Interviewer: The target is ferredoxin from Actinomycetota, a small iron-sulfur electron carrier, possibly shown here as a single domain.
Target: MMQIRTEGEDWVSLIVDEDRCIGIGQCELLEPEVFQLGDEDAISRVVDGAGLPRARALEVADRCPSSAISVAE
The binder is an antibody Fv, a heavy chain (HC) and a light chain (LC), each numbered straight along its own sequence.
Starting design: VH: QVQLQESGPGLVAPSQSLSITCTVSGFSLTGKNINWVRQPPGKGLEWLGMIIAKGETYYNSALKSRLSISKDNSKSQVFLKMNSLHTDDTARYYCARDRLGSFDYWGQGTTVTVSS VL: DIVLTQSPASLSASVGETVTITCRASGNARQDVAWYQQKQGKSPQLLVYYADNLEDGVPSRFSGSGSGTQYSLKINSLQPDDFGSYYCQHQEGTTWTFGGGTKLEIK

Modelled complex:
């Protein structure tokens, strides 16, 4: 289910651990085209087909208050 | 149409507890985090704590031993309880909705006076 | 914990002037800074989030800026309705802190 990127930049998919997500929305704030909080459950989810360059993805994961975000390999 | 409204006891004696109810409308408590903030007369804002959509709570470390936040999703109500009141706890108490780490909607607040 | 120091504590300015209120963080706040306006007798209202994003419905004469330890709220062309108190706020993980506030009086 992970998007695989083949262009010259190291592009990765993201995974949100729904059990760890606390719904503050730092990820959506930082990357609103990639992450969106659900209006019914406050769980952040990755938009279909979205991804980030690896360096940005790691930065976003590091900023998550509950460490719910990881890079998909 | 998002609204929050606080309801509290008004006057409370020292050493007793206060309980405040925040009633929300226009959104579901299963989908948003709620924060509590107080403001003593003529002074600034102080964050008290948060209850997240899933029901877990986080508190200002200076007040944690005296605070309890809970909610009833079906009644659209969030509850703040503070024990062992002092006159310094006299303040206007607000609930506020969290969106993206900032508080986009606030209740009108309810004043609690701690006095003999 | 990051402490926020607002300055000035109070400020008087005339209608039509431009004012700047500052918020100094004791460590890198990483742009997780918001600004609120509180008119006399009213609840706070969100003006700016993530240092420089204007909340919907807020007049464009308000703007936020800053990074690291230094953040500012600028109000261009002051209107009579702008008097009141202004607070910065920082979000660190699962906790929030407010600055001490700035009282703006229109004169």
């Amino acid at each position: 289910m992970m998007q695989i990127r083949t262009e010259g930049e190291d592009w990765v998919s993201l995974i949100v651990d729904e059990d760890r997500c606390i719904g503050i929305g730092q990820c959506e704030l930082l990357e609103p085209e990639v992450f969106q909080l659900g209006d019914e459950d406050a769980i952040s989810r990755v938009v279909d087909g979205a991804g980030l360059p690896r360096a940005r993805a790691l930065e976003v994961a590091d900023r998550c208050p509950s460490s719910a975000i990881s890079v998909a390999e | 149409q998002v609204q929050l409204q606080e309801s509290g006891p008004g006057l409370v004696a020292p050493s007793q507890s206060l309980s405040i109810t925040c009633t929300v409308s226009g959104f579901s408590l299963t989908g948003k985090n709620i924060n509590w903030v107080r403001q003593p007369p003529g002074k600034g804002l102080e964050w008290l704590g948060m209850i997240i959509a899933k029901g877990e709570t986080y508190y200002n470390s200076a007040l944690k031993s005296r605070l309890s936040i809970s909610k009833d999703n079906s009644k659209s109500q969030v509850f703040l309880k503070m024990n062992s009141l002092h006159t310094d706890d006299t303040a206007r108490y607000y609930c506020a909705r969290d969106r993206l780490g900032s508080f986009d909607y606030w209740g009108q607040g309810t004043t609690v006076t701690v006095s003999s | 914990d990051i402490v926020l120091t607002q300055s000035p504590a109070s400020l008087s300015a005339s209608v039509g002037e431009t004012v700047t209120i500052t918020c100094r963080a004791s460590g890198n706040a990483r742009q997780d800074v918001a600004w609120y306006q509180q008119k006399q007798g009213k609840s706070p209202q969100l003006l700016v989030y993530y240092a420089d994003n204007l909340e919907d419905g807020v007049p464009s004469r308000f703007s936020g800026s800053g990074s690291g330890t230094q953040y500012s709220l600028k109000i261009n062309s002051l209107q009579p309705d702008d008097f009141g108190s202004y607070y910065c706020q920082h979000q660190e993980g699962t906790t929030w802190t407010f600055g001490g506030g700035t009282k703006l009086e229109i004169k």
How does it sit?

Designer: Every structure and every effect on binding here is the output of a prediction model, not a laboratory result. In that model, HC Lys32 forms a salt bridge with target Asp39, while the side chains of HC Thr30, Asn33 and Lys54 hydrogen-bond to target backbone at Glu40, at Ile22 and Gly23, and at Glu18, Asp19 and Cys21. HC Leu100 and Gly101 pair backbone to backbone with target Ile24. On the light chain, Arg30 and Asp32 face target Asp62 and Arg63, Tyr49 and Tyr50 cover target Leu29, and Trp96 rests on target Ile24.

Interviewer: Take LC aspartate 32 to asparagine with LC asparagine 53 to arginine. How would predicted binding shift?

Designer: Asp32, in CDR-L1, hydrogen-bonds target Gln26 and forms a salt bridge with target Arg63. Asn53, in CDR-L2, has no steady contact. Binding would probably strengthen, so this candidate becomes the parent sequence. Asn32 hydrogen-bonds both Gln26 and Arg63, and the Arg53 side chain reaches the backbone of target Leu29. That new contact may help, but the two changes aren't separated.

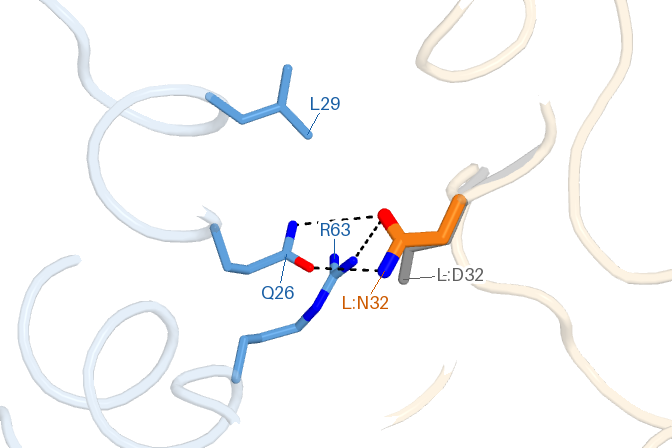
LC aspartate 32 to asparagine near target Gln26, Leu29 and Arg63, with the old side chain gray, the new one orange and the target blue. Only one of the repeated predictions is pictured each time, with dashes for its possible hydrogen bonds; the discussion ignores those that don't recur across predictions.

Interviewer: Thinking about HC lysine 32 to arginine and HC aspartate 98 to leucine. Worth it?

Designer: Lys32 holds the Asp39 salt bridge from CDR-H1, and Asp98, in CDR-H3, only grazes target Ile24. Probably, yes: a gain in binding is predicted, and both changes carry forward. Arg32 keeps the salt bridge. Leu98 now lies against Ile24, joined there by HC Met50, though Leu100 gives up its backbone bond to Ile24. A likely reason is that a greasy side chain suits Ile24 better than a charged one.

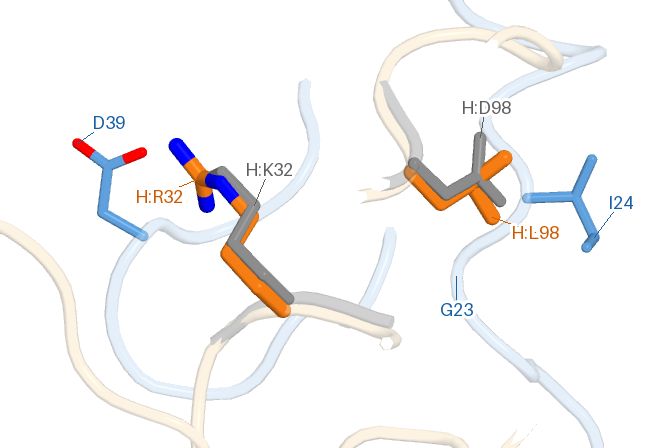
HC lysine 32 to arginine and aspartate 98 to leucine, near target Gly23, Ile24 and Asp39.

Interviewer: Is HC glutamate 56 to glutamine with LC arginine 30 to methionine likely to strengthen binding?

Designer: Glu56, in CDR-H2, makes only slight contact with target Ile22. Arg30 lies over target Arg63 and bonds to it through its own backbone, with two like charges close together. No, the pair is probably neutral, and the parent sequence stays. Gln56 has no steady contact, while Met30 keeps both the backbone bond and the packing. That may be why losing the arginine costs little here.

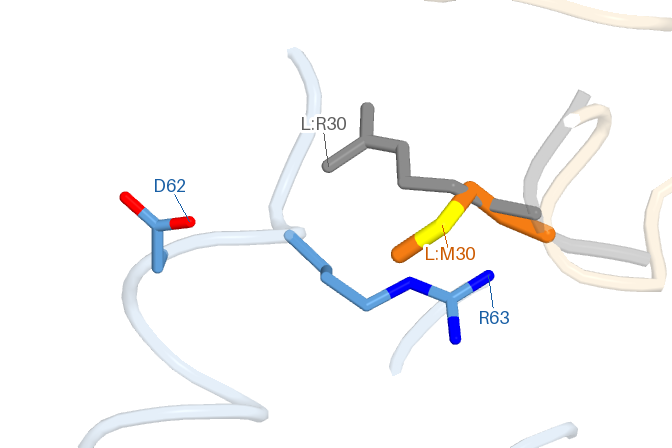
LC arginine 30 to methionine, near target Asp62 and Arg63.

Interviewer: Are HC leucine 98 to phenylalanine and HC leucine 100 to serine something I'd regret ordering, binding-wise?

Designer: In the parent sequence, Leu98 covers target Ile24, and Leu100 packs against target Gly25, Glu28 and Leu29. Not really; predicted binding is about unchanged, so neither change is kept. Phe98 still covers Ile24. Ser100 swaps greasy contact for hydrogen bonds to Glu28 and the Gly25 backbone, but HC Gly101 loses its backbone bond to Ile24. Gains and losses may simply offset.

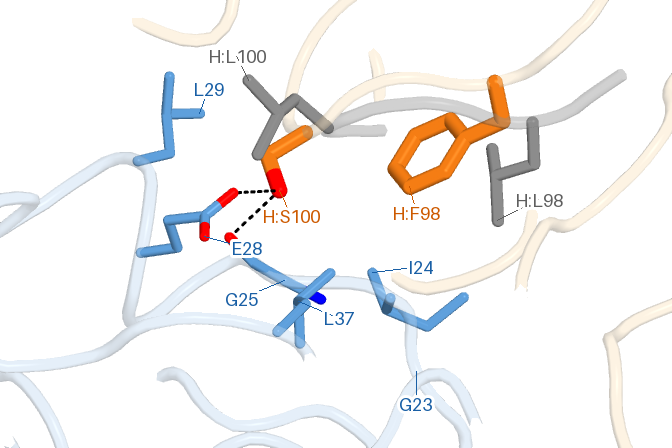
HC leucine 98 to phenylalanine and leucine 100 to serine, near target Gly23, Ile24, Gly25, Glu28, Leu29 and Leu37.

Interviewer: Is binding preserved, improved or reduced, by prediction, following HC arginine 32 to aspartate and LC asparagine 32 to glutamine?

Designer: HC Arg32 holds the Asp39 salt bridge, and LC Asn32 bonds target Gln26 and Arg63. Reduced, and by a large predicted margin; the parent sequence stands. LC Gln32 keeps both of its bonds, but HC Asp32 loses the salt bridge and just brushes target Ala42. The likelier culprit is a negative charge placed near a negative target residue.

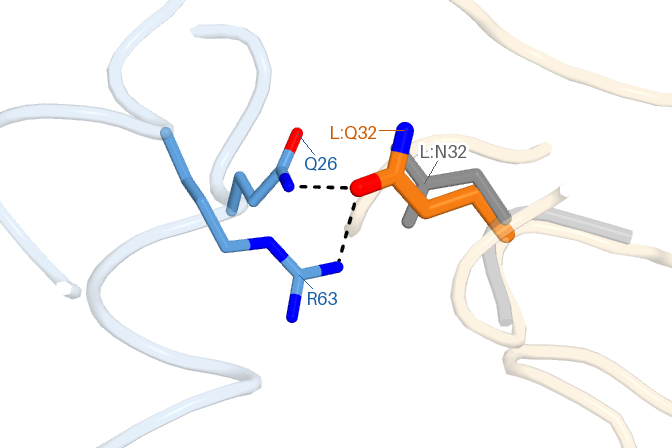
LC asparagine 32 to glutamine, near target Gln26 and Arg63.

Interviewer: How would predicted binding shift with HC arginine 32 to tyrosine and LC threonine 94 to isoleucine?

Designer: Arg32 again has its salt bridge to lose, while Thr94, in CDR-L3, makes slight contact with target Ile22. Binding would probably not shift, so the parent sequence is unchanged. Tyr32 lies against Asp39 instead of pairing with its charge, and Ile94 still only skims the target. Tyrosine's broad ring may make up for the missing charge.

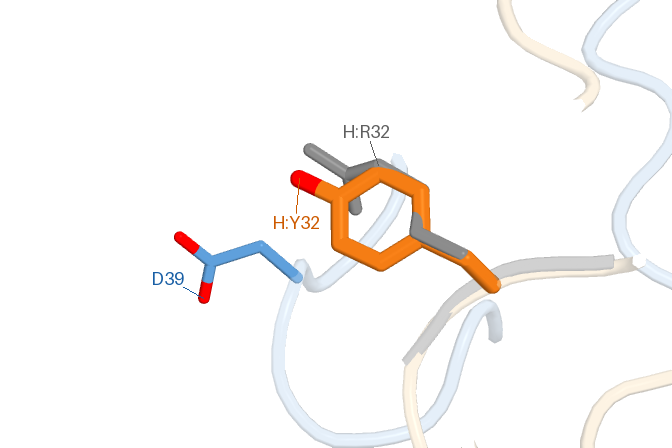
HC arginine 32 to tyrosine, near target Asp39.

Interviewer: Thinking about HC leucine 98 to isoleucine and LC arginine 30 to tyrosine. Worth it?

Designer: Leu98 covers target Ile24; LC Arg30 packs on Arg63 and bonds to it through its backbone. Probably not; binding is predicted to fall heavily, and the parent sequence stays. Ile98 hardly meets Ile24. Tyr30 still packs on Arg63 but loses the backbone bond, and LC Asn32 lets go of Arg63 too. Contacts weaken at both sites, so the blame can't be assigned.

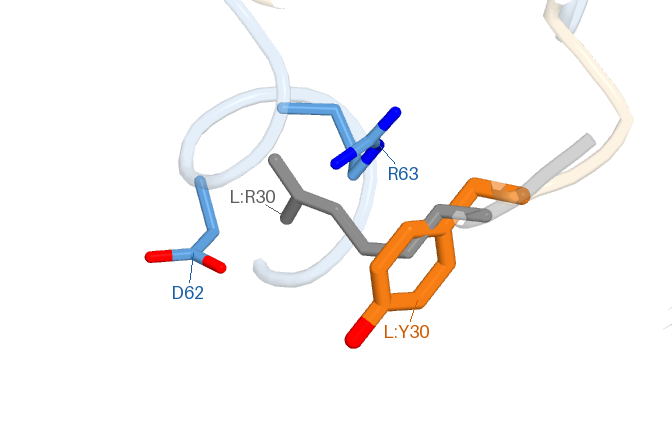
LC arginine 30 to tyrosine, near target Asp62 and Arg63.

Interviewer: Is HC arginine 32 to histidine with HC asparagine 33 to methionine likely to strengthen binding?

Designer: Arg32 pairs with Asp39, and the Asn33 side chain bonds the backbone of target Ile22. No, it probably weakens binding a great deal; neither change is kept. His32 only grazes Asp39. Met33 packs on target Gly23 but can't replace the hydrogen bond, and HC Met50 loses Ile24. New polar contacts from HC Ser28 and LC Arg30 don't rescue it. Losing two polar anchors together is a plausible reason.

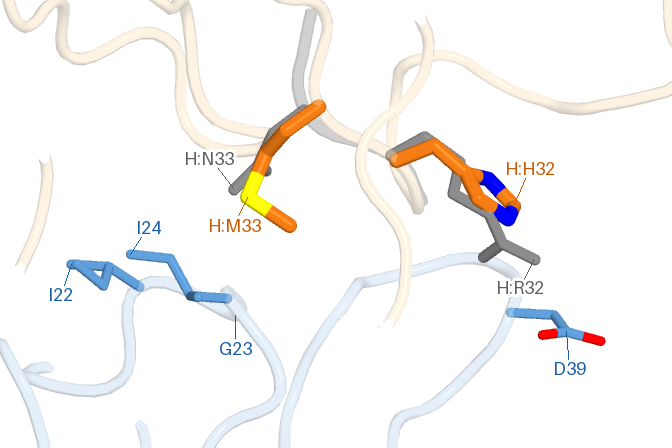
HC arginine 32 to histidine and asparagine 33 to methionine, near target Ile22, Gly23, Ile24 and Asp39.

Interviewer: Would I regret ordering HC glycine 31 to glutamate and HC leucine 100 to tryptophan, binding-wise?

Designer: Gly31, in CDR-H1, brushes the target from Gly38 to Ala42, and Leu100 packs on Gly25, Glu28 and Leu29. Probably; binding is predicted to get worse, so the parent sequence holds. Trp100 makes plenty of contact, including a hydrogen bond to Glu28. But Glu31 sits by Asp39, like charge against like, and HC Arg32 loses its salt bridge. That repulsion is a likely contributor, though tryptophan isn't cleared.

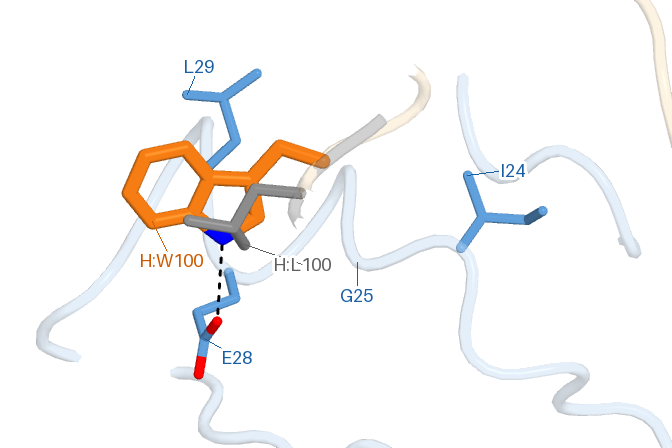
HC leucine 100 to tryptophan, near target Ile24, Gly25, Glu28 and Leu29.

Interviewer: After HC asparagine 33 to serine and HC alanine 53 to glutamate, is predicted binding preserved, improved or reduced?

Designer: Asn33 bonds the Ile22 backbone, and Ala53, in CDR-H2, skims target Asp41 and Ala42. Reduced, by a large predicted step, and the parent sequence remains. Ser33 loses the bond, Glu53 still only skims Asp41, and HC Thr30, Met50 and Lys54 each lose a contact. Serine is probably too short to stand in for asparagine, though glutamate near an aspartate may also hurt.

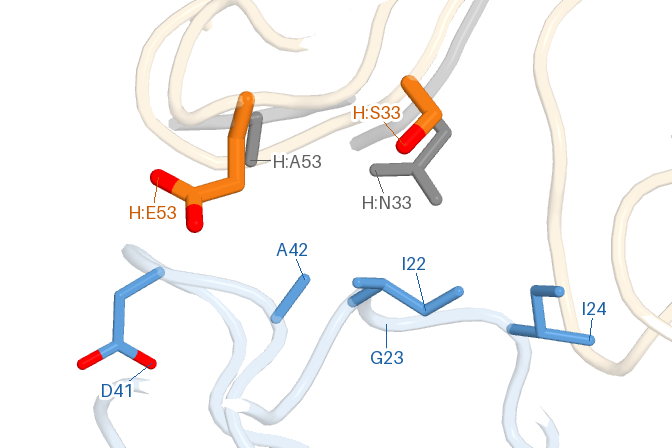
HC asparagine 33 to serine and alanine 53 to glutamate, near target Ile22, Gly23, Ile24, Asp41 and Ala42.

Interviewer: How would predicted binding shift with HC arginine 32 to histidine and LC asparagine 32 to aspartate?

Designer: HC Arg32 pairs with Asp39; LC Asn32 bonds Gln26 and Arg63. Binding would likely weaken, so the parent sequence stays. LC Asp32 regains a salt bridge with Arg63 and keeps Gln26, but HC His32 barely meets Asp39. The lost pairing at Asp39 is the likelier cause, though the light-chain change may share it.

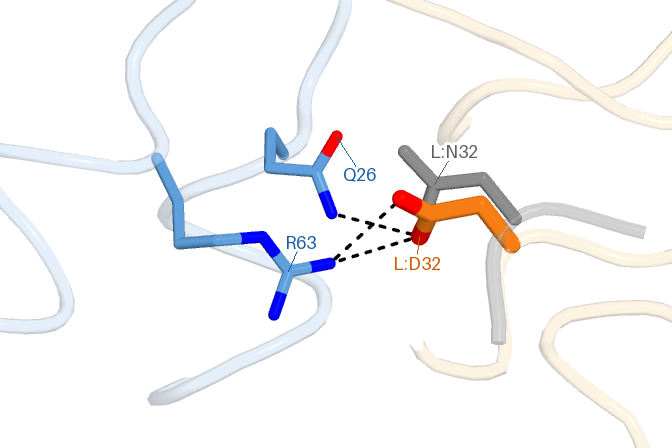
LC asparagine 32 to aspartate, near target Gln26 and Arg63.

Interviewer: Thinking about HC arginine 32 to isoleucine and HC tyrosine 58 to asparagine. Worth it?

Designer: Arg32 has the salt bridge, while Tyr58, in CDR-H2, lightly touches Ile22. Probably not; binding is predicted to fall, and neither change carries forward. Neither new side chain has a steady contact, and HC Lys54 no longer packs on target Ile43. Isoleucine has no charge to offer Asp39, which probably matters more than the slight contact at 58.

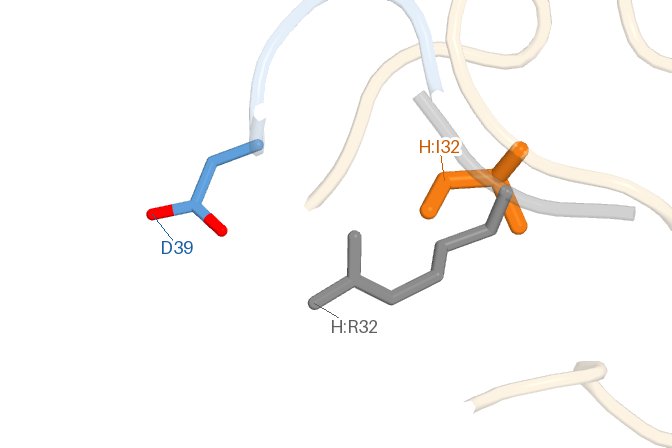
HC arginine 32 to isoleucine, near target Asp39.

Interviewer: Is HC glycine 101 to threonine with LC glutamine 31 to arginine likely to strengthen binding?

Designer: Gly101, in CDR-H3, pairs backbone to backbone with Ile24; LC Gln31 has no steady contact. Yes, likely, and this candidate becomes the parent sequence. Thr101 keeps the backbone pairing and adds packing on target Gln26 and Leu29. LC Arg31 still touches nothing steadily, so the threonine's added side chain is the more probable source, without proof.

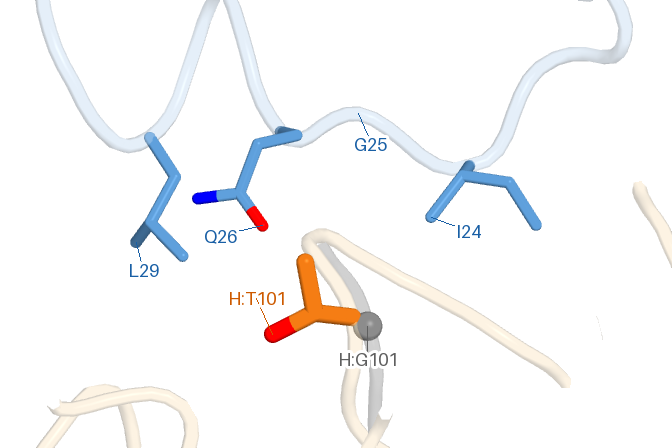
HC glycine 101 to threonine, near target Ile24, Gly25, Gln26 and Leu29.

Interviewer: From there, would I regret ordering HC leucine 100 to valine and LC tyrosine 50 to lysine, binding-wise?

Designer: Leu100 packs on Gly25 and Glu28, and LC Tyr50, in CDR-L2, covers target Leu29 and Leu30. Probably; binding is predicted to get far worse, so the parent sequence stays. Val100 keeps its neighbors and adds Leu29. Lys50 bonds the Leu29 backbone but leaves Leu30, and HC Thr30 loses its bond to Glu40. Trading an aromatic ring for a charge on a greasy patch is a plausible cause.

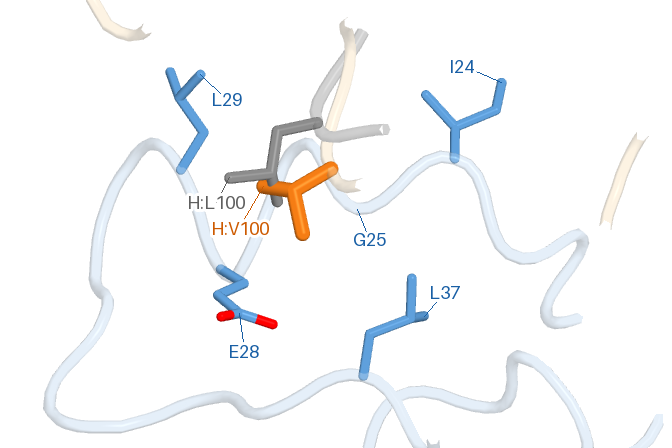
HC leucine 100 to valine, near target Ile24, Gly25, Glu28, Leu29 and Leu37.

Interviewer: Is predicted binding preserved, improved or reduced following HC asparagine 33 to aspartate and HC tyrosine 58 to phenylalanine?

Designer: Asn33 now bonds the backbone of both Ile22 and Gly23, and Tyr58 lightly touches Ile22. Reduced, by a wide predicted margin; the parent sequence stands. Asp33 stays close but loses the hydrogen bonds, Phe58 has no steady contact, and HC Met50 drops off Ile24. Swapping a neutral amide for a negative charge is the likelier problem.

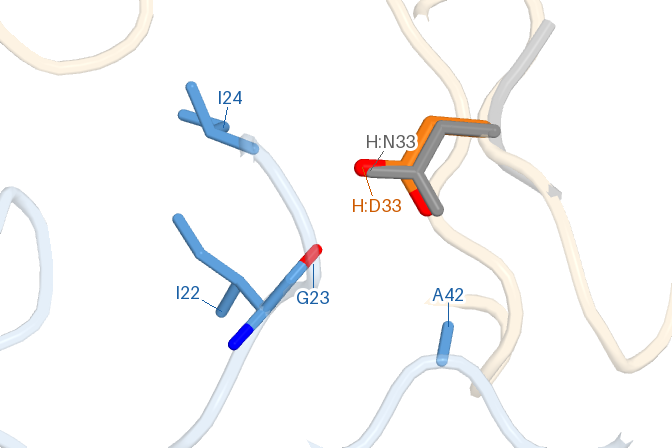
HC asparagine 33 to aspartate, near target Ile22, Gly23, Ile24 and Ala42.

Interviewer: How would predicted binding shift with HC threonine 30 to isoleucine and HC arginine 99 to leucine?

Designer: The Thr30 side chain bonds the Glu40 backbone, and Arg99, in CDR-H3, just meets Glu28. Binding would likely weaken, so neither change is kept. Ile30 only skims Glu40 and Asp41, and Leu99 has no steady contact. Isoleucine can't make threonine's hydrogen bond, a probable part of the loss.

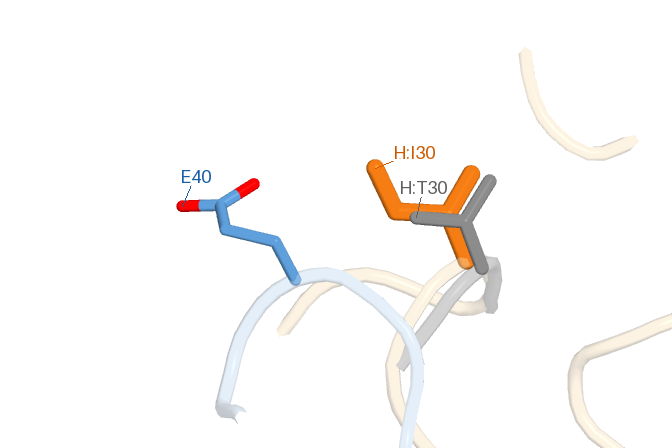
HC threonine 30 to isoleucine, near target Glu40.

Interviewer: Thinking about HC glycine 31 to serine and, again, HC asparagine 33 to aspartate. Worth it?

Designer: Gly31 skims Gly38 through Ala42, and Asn33 holds the Ile22 and Gly23 backbone. Probably not; binding is predicted to fall sharply, and the parent sequence remains. The model can't settle on a trustworthy placement, so there are no new contacts to read. Aspartate 33 also accompanies a large loss beside phenylalanine 58, which makes it the prime suspect.

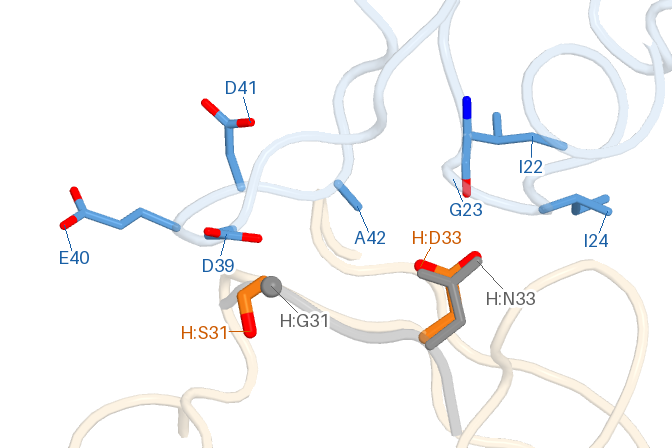
HC glycine 31 to serine and asparagine 33 to aspartate, near target Ile22, Gly23, Ile24, Asp39, Glu40, Asp41 and Ala42.

Interviewer: Is HC leucine 98 to phenylalanine with HC leucine 100 to valine likely to strengthen binding?

Designer: Leu98 covers Ile24; Leu100 packs on Gly25 and Glu28. No, it probably weakens binding, and the parent sequence is kept. Phe98 still covers Ile24, but Val100 packs only on Leu29, and LC Arg53 loses its packing there. The contacts don't settle which change is responsible.

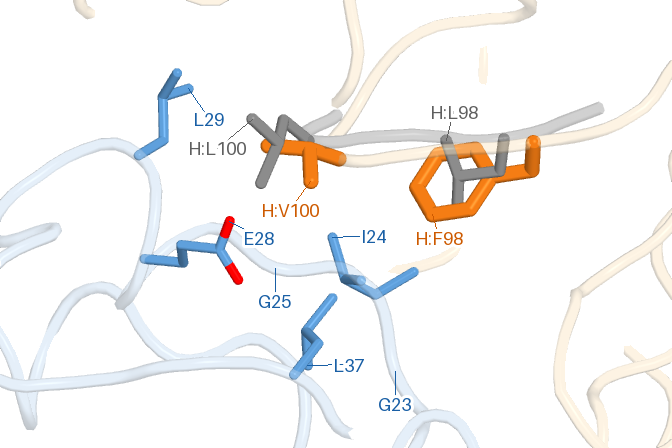
HC leucine 98 to phenylalanine and leucine 100 to valine, near target Gly23, Ile24, Gly25, Glu28, Leu29 and Leu37.

Interviewer: So which candidate is best overall?

Designer: The current parent sequence, predicted to bind far better than the starting design. It carries HC Arg32, Leu98 and Thr101, and LC Arg31, Asn32 and Arg53.
Best design: VH: QVQLQESGPGLVAPSQSLSITCTVSGFSLTGRNINWVRQPPGKGLEWLGMIIAKGETYYNSALKSRLSISKDNSKSQVFLKMNSLHTDDTARYYCARLRLTSFDYWGQGTTVTVSS VL: DIVLTQSPASLSASVGETVTITCRASGNARRNVAWYQQKQGKSPQLLVYYADRLEDGVPSRFSGSGSGTQYSLKINSLQPDDFGSYYCQHQEGTTWTFGGGTKLEIK

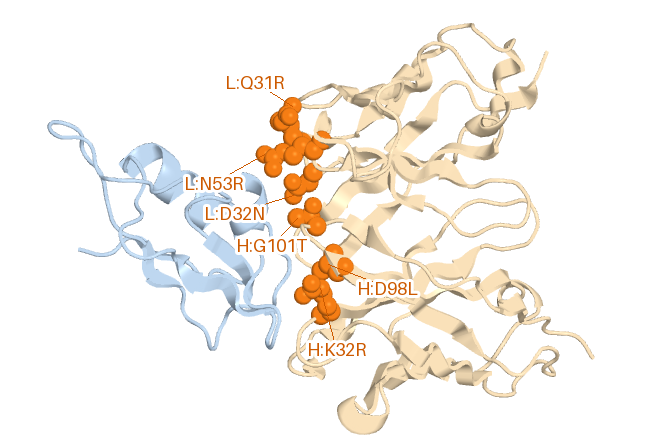
The whole complex, with the target pale blue, the binder pale orange and the side chains that differ from the start shown as orange spheres.

Interviewer: What does this target want from a binder?

Designer: The predictions favor a polar heavy-chain edge beside a greasy center. At HC 33, keep asparagine: methionine, serine and aspartate all accompany large predicted losses, along with the side-chain bond to the Ile22 and Gly23 backbone. At HC 32, favor a positive charge for Asp39. Tyrosine looks tolerable, while histidine, isoleucine and especially aspartate appear in weaker candidates. Keep HC Thr30 for the Glu40 backbone, and avoid adding negative charge near Asp39 and Asp41.

Around Ile24 and Leu29, HC 98 wants a greasy side chain that reaches Ile24. Leucine does; phenylalanine does too, with mixed results; isoleucine falls short. Leucine at HC 100 is the safe choice, since serine looks neutral in one pairing and valine sits in two weaker ones. Threonine at HC 101 and an aromatic at LC 50 look favorable. At LC 32, asparagine serves Gln26 and Arg63 well, while LC 30 accepts methionine but is doubtful with tyrosine. Most of these changes come in pairs, so each lesson is a lead to test singly.